The site on the S23 ribosomal protein from the PVC group poses a problem of mixed chemistry. It is a helical surface where aliphatic side chains lie among arginines, aspartates and glutamines, so a binder meets greasy, polar and charged groups within a few turns.

Target sequence: MTQGYRQLEVWKQGKQIAVQIYRITNGPPWDRDWGLRDQVRRAAVSIPSNIGEGDARGSNRDSIRFFRIALGSLAELETQLEIAQEIGYLPPDQLRQLAVDLQLLGARLGALIRSRSDT

Starting minibinder, 90 residues: MKEKKKKLIELAEEFLENKNLKTVEEYKAALKKLYDLFEKVTEDEALKKLFKNVLDNIDDMDDLDDVKRIVSFLVSVILDEAIEELKKEQ

Backbone model:
């Protein structure tokens, strides 16, 4: 039960994105802007963290609440990455890759919410 | 090459403007049609791989709103790239 979320594709994809965010924000220009760097890292980590916590809950209603928090963090990260690209911290092709990955993750997380709601 | 890129732009614009598509299968078919042309004309190998990855990931999706959102997003990315590539050729 407590280890089952590691098998969820949404958790794996969220973790992979969070790791990628740490890698791309390591060094210049990100090390000169702790504020934005910390915000994108926090939003990125929040996604798989809330998926894991939601899946570990004892009821579908509780699970869905955490999955929706993860969706909120996903939207936050999307916004922060667009800002980062517009101020020159992130190449446009890297933003495109991350944006597609986040859209796919959002769709799969939405499907998980519907599955748990479908009672 | 230039003519194929113009055709790709045309198809992508028609997709984004025309909302006659109503089913998951229609969206999947439209994306595949665009990919067949895009694959032949794009200079961006990373974007080509991204497009293929989306095709593979939506194959098992059955929610219309999800598929519509992802397909529309990718089509807009392809449109922007095709326009940029065509501008460089002028």
């Amino acid at each position: 039960m407590t280890q089952g979320y590691r098998q969820l594709e949404v958790w794996k994809q969220g973790k992979q994105i969070a790791v990628q965010i740490y890698r791309i924000t390591n060094g210049p220009p990100w090390d000169r802007d702790w504020g934005l760097r910390d915000q994108v890292r926090r939003a990125a980590v929040s996604i798989p963290s809330n998926i894991g916590e939601g899946d570990a809950r004892g009821s579908n209603r509780d699970s869905i609440r955490f999955f929706r928090i993860a969706l909120g963090s996903l939207a936050e990260l999307e916004t922060q990455l667009e800002i980062a690209q517009e101020i020159g911290y992130l190449p446009p092709d890297q933003l495109r890759q991350l944006a597609v990955d986040l859209q796919l993750l959002g769709a799969r997380l939405g499907a998980l919410i519907r599955s748990r709601s479908d009672t | 090459m230039k003519e194929k890129k113009k055709k790709l732009i045309e198809l992508a614009e028609e997709f984004l403007e025309n909302k006659n598509l109503k089913t998951v299968e229609e969206y999947k078919a439209a994306l595949k049609k665009l990919y067949d042309l895009f694959e032949k004309v794009t200079e961006d190998e990373a974007l080509k791989k991204l497009f293929k990855n989306v095709l593979d990931n939506i194959d098992d999706m059955d929610d219309l709103d999800d598929v519509k959102r992802i397909v529309s997003f990718l089509v807009s990315v392809i449109l922007d790239e095709a326009i940029e590539e065509l501008k460089k050729e002028q």

All structures and binding changes here are computed predictions, not measurements. Each variant is made from, and compared with, the parent sequence, meaning the best design so far. Residues numbered above 90 belong to the target, and the rest to the binder unless stated otherwise.

The first variant combines D60E in helix 3 with M61F and D63E in the following loop. Asp60 forms a salt bridge with Arg108, Met61 rests against that arginine, and Asp63 pairs with Arg114. Predicted binding outlook: likely positive. Glu60 keeps its bridge and adds packing against Arg108, while Phe61 spreads over Leu104, Ala107 and Arg108. Glu63 touches Arg114 without a salt bridge, and Asn53 gains a hydrogen bond to Asp101. Wider nonpolar coverage may explain the gain, though no replacement is isolated. All three enter the parent sequence.

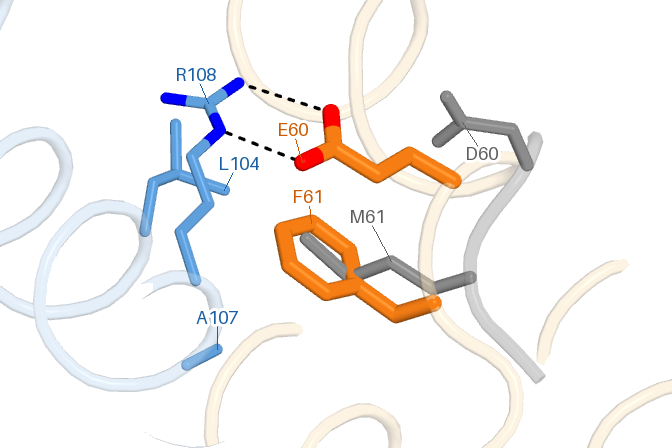
M61F and D60E beside target Leu104, Ala107 and Arg108, with old side chains gray, new ones orange and target residues blue. These views use one predicted model apiece and draw its polar contacts as dashes; only those that persist from model to model count as bonds in the text.

V54I in helix 3 comes with D66F and E81D in helix 4. Val54 touches Val100, Asp66 contacts Ala107 and pairs with Arg114, and Glu81 grazes Arg96. Checked in silico, the set looks like a downgrade. The binder sits differently: Phe66 lies against Gln97, Val100 and Asp101, Ile54 stays on Val100, and Asp81 has no lasting partner. Losing the Arg114 bridge may let the binder shift, but the effects cannot be separated. The parent sequence stays.

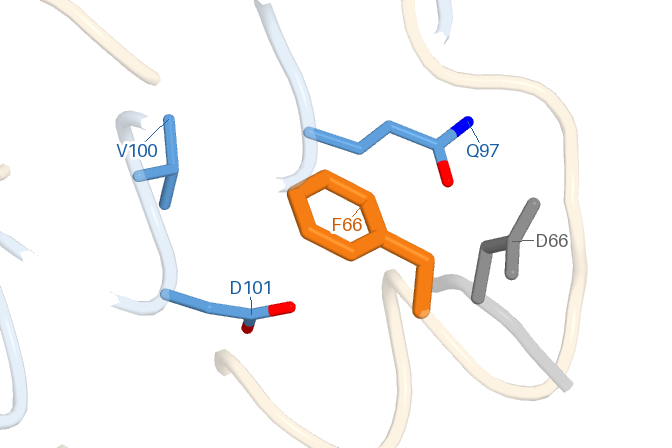
D66F with target Gln97, Val100 and Asp101, the old binder overlaid on the new pose.

R69H changes a helix 4 arginine that leans on Gln103 and hydrogen-bonds to it. Upon this replacement, the complex is predicted to form less readily. His69 keeps a hydrogen bond but loses the packing, perhaps because its shorter side chain cannot lie along the glutamine. Arg69 is retained.

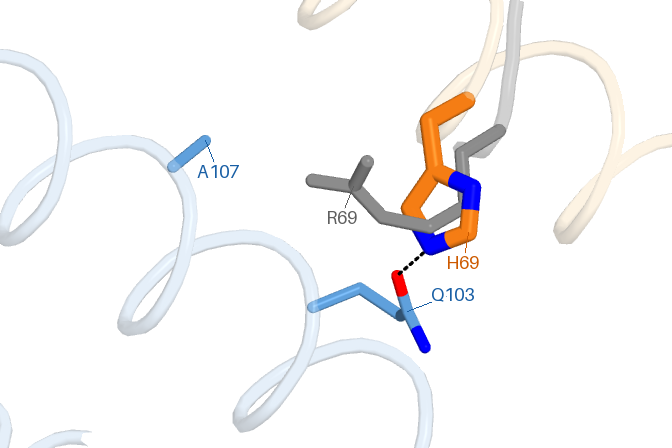
R69H with target Gln103 and Ala107.

D66T replaces the helix 4 aspartate that touches Ala107 and bridges to Arg114. Predicted binding outlook: strongly negative. Thr66 still meets Ala107, but the salt bridge is gone. Elsewhere the Leu50–Arg96, Asn53–Asp101 and Asn57–Leu104 contacts disappear, and Asp44 and Glu81 approach the similarly charged Asp93. The Arg114 pairing appears to keep the wider interface aligned, and Asp66 stays.

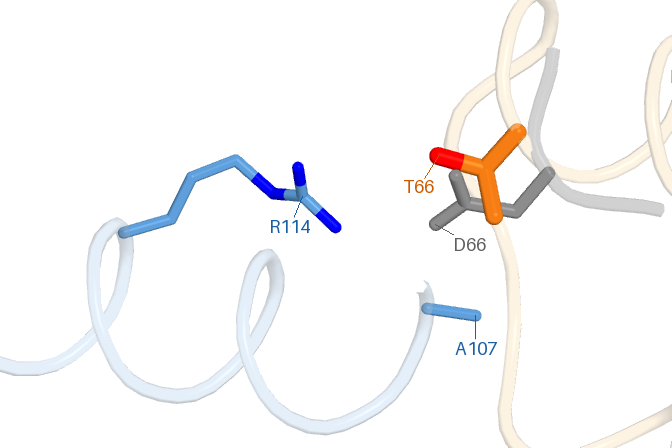
D66T with target Ala107 and Arg114.

D66L, I70Y and F73M all fall in helix 4, where Asp66 meets Ala107 and Arg114, Ile70 sits on Leu104, and Phe73 covers Ala99 and Val100. Checked in silico, this looks like a major downgrade, and it is dropped. No reliable binding arrangement emerges. Removing the charge at position 66 could be enough, judging by D66T, although the other replacements may contribute.

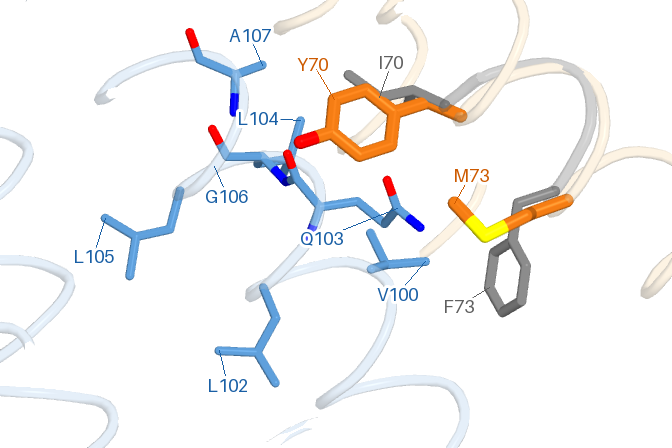
F73M and I70Y overlaid on the earlier design's pose, with target Val100, Gln103, Leu104 and Ala107 among the residues drawn.

N57E alters a helix 3 asparagine that contacts Leu104 and hydrogen-bonds to Arg108. Upon N57E, the modelled complex forms less readily. Glu57 makes a salt bridge with Arg108, and Asp44 gains one with Arg96. However, position 57 leaves Leu104, Glu60 loses its packing against Arg108, and the Asn53–Asp101 bond breaks. A neutral amide may suit this edge of the nonpolar patch better than another acid beside Glu60. Asn57 remains.

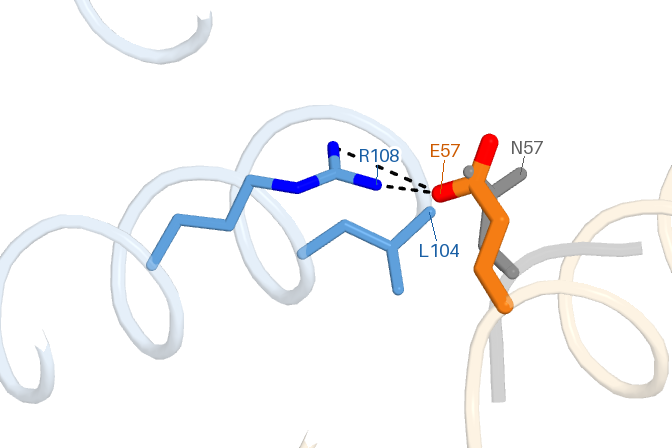
N57E with target Leu104 and Arg108.

N53Y replaces the helix 3 asparagine that hydrogen-bonds to Asp101. Predicted binding outlook: likely positive. Tyr53 preserves that bond and also lies across Val100 and Leu104. Tyrosine plausibly fits because it offers a hydroxyl to the carboxylate and a ring to the neighbouring aliphatic groups. N53Y joins the parent sequence.

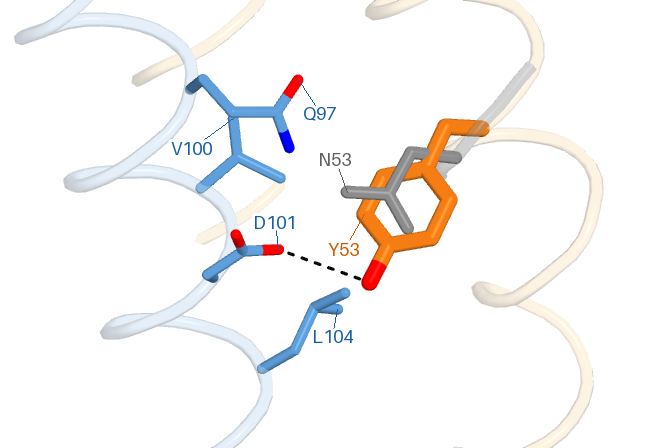
N53Y with target Gln97, Val100, Asp101 and Leu104.

R69G removes the helix 4 side chain resting against Gln103. Checked in silico, it looks like a downgrade. Gly69 hardly reaches the glutamine. As with histidine, lost packing is a likely cause, and glycine may also loosen the helix. The parent sequence keeps Arg69.

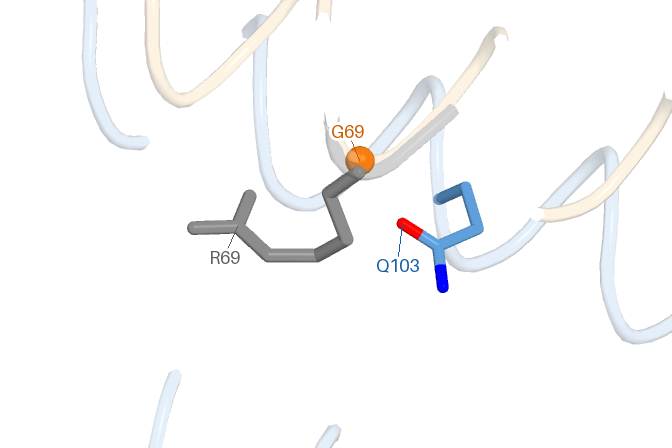
R69G with target Gln103.

I70R changes the helix 4 isoleucine that now contacts Gln103 and Leu104. Upon I70R, the complex is predicted to form far less readily. The binder cannot be placed with confidence, so there are no new contacts to read. A long, charged side chain is presumably costly to bury against leucine. Ile70 stays.

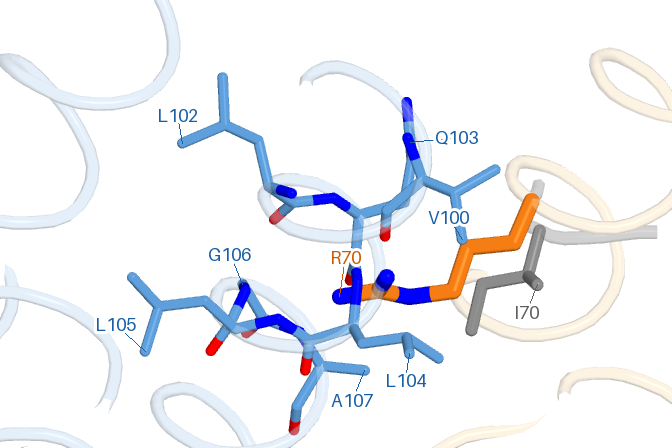
I70R overlaid on the earlier design's pose, with target Val100, Gln103, Leu104 and Ala107 among the residues drawn.

L50F, E63D and R69D span helix 3, the loop and helix 4. Leu50 nestles against Arg96, Gln97 and Val100, Glu63 touches Arg114, and Arg69 touches Gln103. Predicted binding outlook: strongly negative. The variant has no dependable pose and is discarded. E63D merely restores the starting residue, so suspicion leans toward the bulkier ring at 50 or the reversed charge at 69, without settling on either.

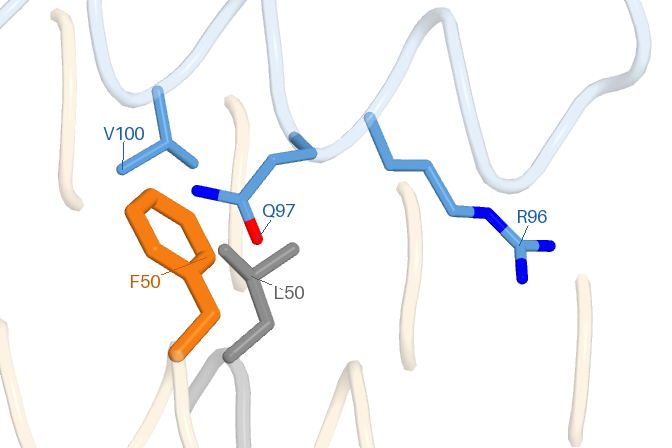
L50F overlaid on the earlier design's pose, with target Arg96, Gln97 and Val100.

E81K reverses the charge of a helix 4 glutamate that forms a salt bridge with Arg96. Checked in silico, it looks like a downgrade. Lys81 puts a positive charge near the arginine, probably turning attraction into repulsion. Glu81 is kept.

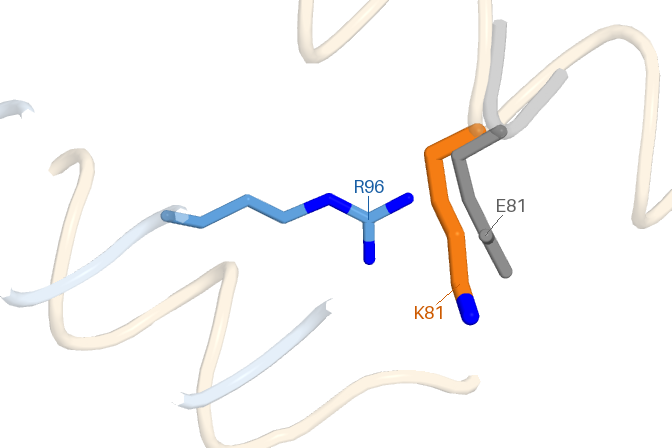
E81K with target Arg96.

E60R reverses the charge of the helix 3 glutamate that lies along Arg108 and pairs with it. Upon E60R, the complex is expected to form far less readily. No trustworthy placement is found. The likely reason is that Arg108 loses its counter-charge and faces another arginine instead. Glu60 remains.

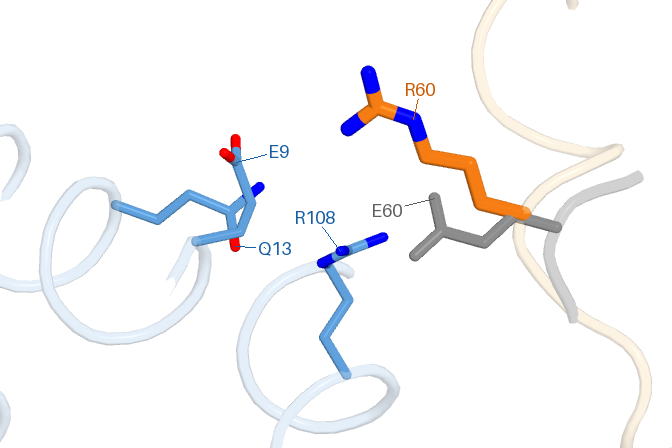
E60R with target residues Glu9, Gln13 and Arg108.

L50E in helix 3 accompanies D66I and E81F in helix 4. Leu50 contacts Arg96, Gln97 and Val100, Asp66 meets Ala107 and bridges to Arg114, and Glu81 bridges to Arg96. Predicted binding outlook: strongly negative. The docking is too uncertain to interpret. Stripping away these acidic partners while charging a nonpolar contact offers several possible causes, and the parent sequence is unchanged.

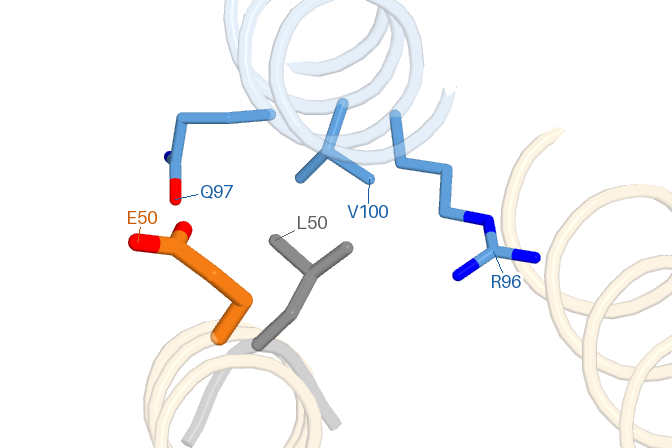
L50E overlaid on the earlier design's pose, with target Arg96, Gln97 and Val100.

E81Q puts a neutral amide in place of the helix 4 acid paired with Arg96. Checked in silico, it looks like a wash. Gln81 hydrogen-bonds to the arginine. Read alongside E81K, this suggests that a compatible polar partner is sufficient here, even without a negative charge. Glu81 stays in the parent sequence.

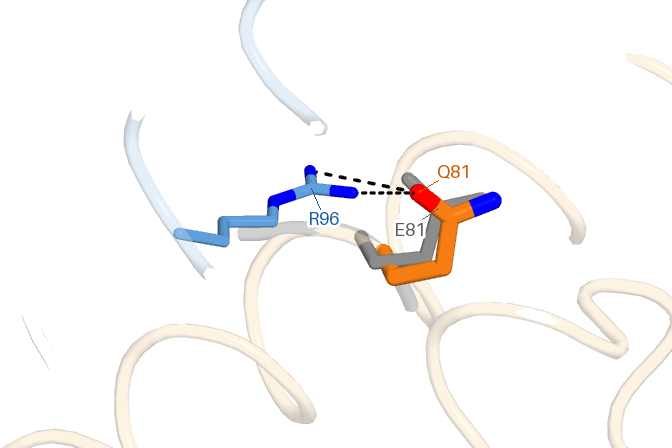
E81Q with target Arg96.

L47I and L50F in helix 3 come with V77Q in helix 4. Leu47 has no consistent target contact, Leu50 meets Arg96, Gln97 and Val100, and Val77 touches Arg96. Upon these replacements, the modelled complex forms far less readily. Each new side chain touches Arg96, and Phe50 keeps Val100 but loses Gln97. Such modest shifts do not explain so large a drop. L50F recurs in unfavourable combinations but is not tested alone. None of these replacements is kept.

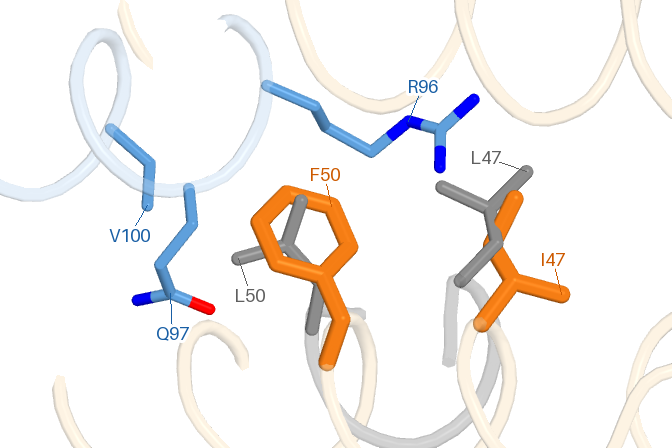
L50F and L47I with target Arg96, Gln97 and Val100.

L50E now comes alone, replacing the helix 3 leucine set against Arg96, Gln97 and Val100. Predicted binding outlook: strongly negative. Glu50 still touches Val100 but sits near the negative Asp101. Asp44, Ala46 and Leu47 pick up Gln97, while Tyr53 and Val54 leave Val100 and Tyr53 loses its bond to Asp101. Repulsion and the cost of burying an acid probably displace helix 3. Leu50 is retained.

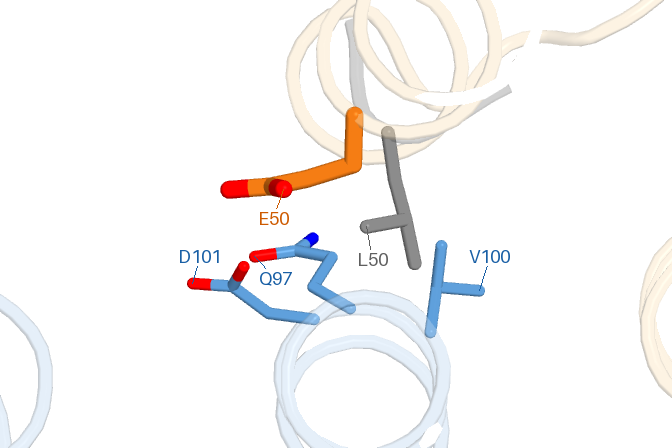
L50E with target Gln97, Val100 and Asp101, the old binder overlaid on the new pose.

V77H replaces the helix 4 valine resting on Arg96. Checked in silico, it looks like an upgrade. His77 itself makes no persistent target contact. Instead Ile78 meets Arg96, Phe73 reaches Gln103 and Ile70 reaches Ala107, while the Glu63–Arg114, Asp66–Ala107 and Arg69–Gln103 packing is lost. The benefit seems indirect, perhaps from helix 4 settling onto its nonpolar residues. V77H is carried forward.

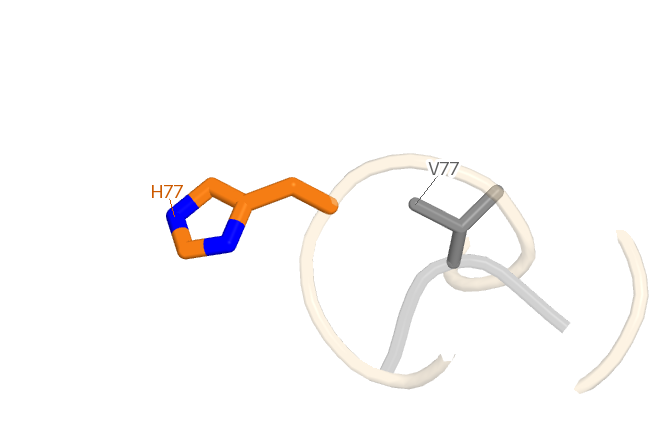
V77H with the old binder overlaid on the new pose and no target residue near enough to draw.

F73L replaces the helix 4 ring covering Ala99, Val100 and Gln103. Upon F73L, the complex is predicted to form less readily. Leu73 touches the same residues, but the Val54–Val100, Asn57–Leu104 and Ile70–Ala107 contacts vanish. New Asp44–Arg96, Asp66–Ala107 and Arg69–Gln103 interactions apparently do not compensate. The larger ring may support the packing around it, and Phe73 stays.

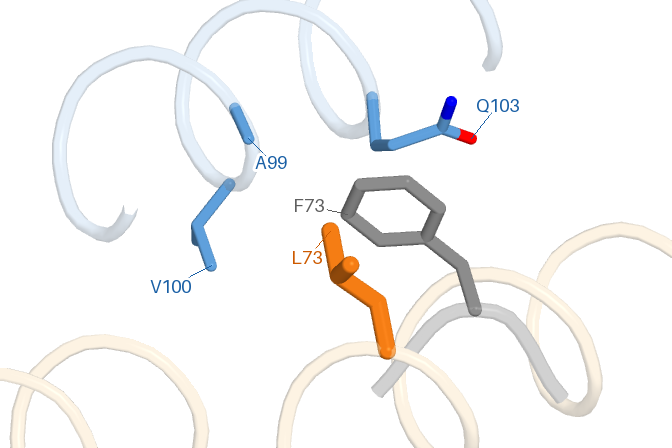
F73L with target Ala99, Val100 and Gln103.

The best design carries N53Y, D60E, M61F, D63E and V77H. It is predicted to bind far better than the start, with a confidently modelled interface.

Final sequence: MKEKKKKLIELAEEFLENKNLKTVEEYKAALKKLYDLFEKVTEDEALKKLFKYVLDNIDEFDELDDVKRIVSFLVSHILDEAIEELKKEQ

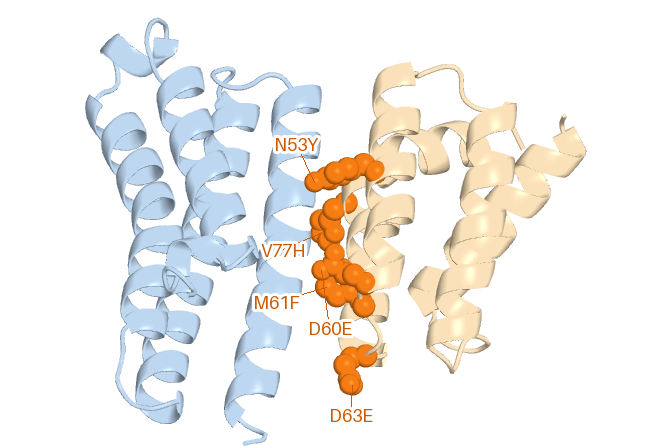
The whole final complex, with the target pale blue, the binder pale orange and side chains that differ from the start as orange spheres.

The predictions favor a binder that covers target Val100, Leu104 and Ala107 with uncharged side chains: leucine at 50, isoleucine at 70 and phenylalanine at 73, accompanied by Val54, Phe61 and Ile78. At the border of this patch they favor residues that both pack and hydrogen-bond, namely Tyr53 toward Asp101 and Asn57 toward Arg108. Acids at 60 and 66 suit Arg108 and Arg114, whereas Arg96 accepts either glutamate or glutamine at 81. Histidine at 77 appears to help indirectly, and arginine at 69 is preferred to histidine or glycine in the backgrounds tested.

The predictions argue against an acid at 50 or 57, a positive charge at 60, 70 or 81, removal of the acid at 66, and shrinking Phe73 to leucine. On this surface, an added salt bridge does not appear to repay the loss of nonpolar packing.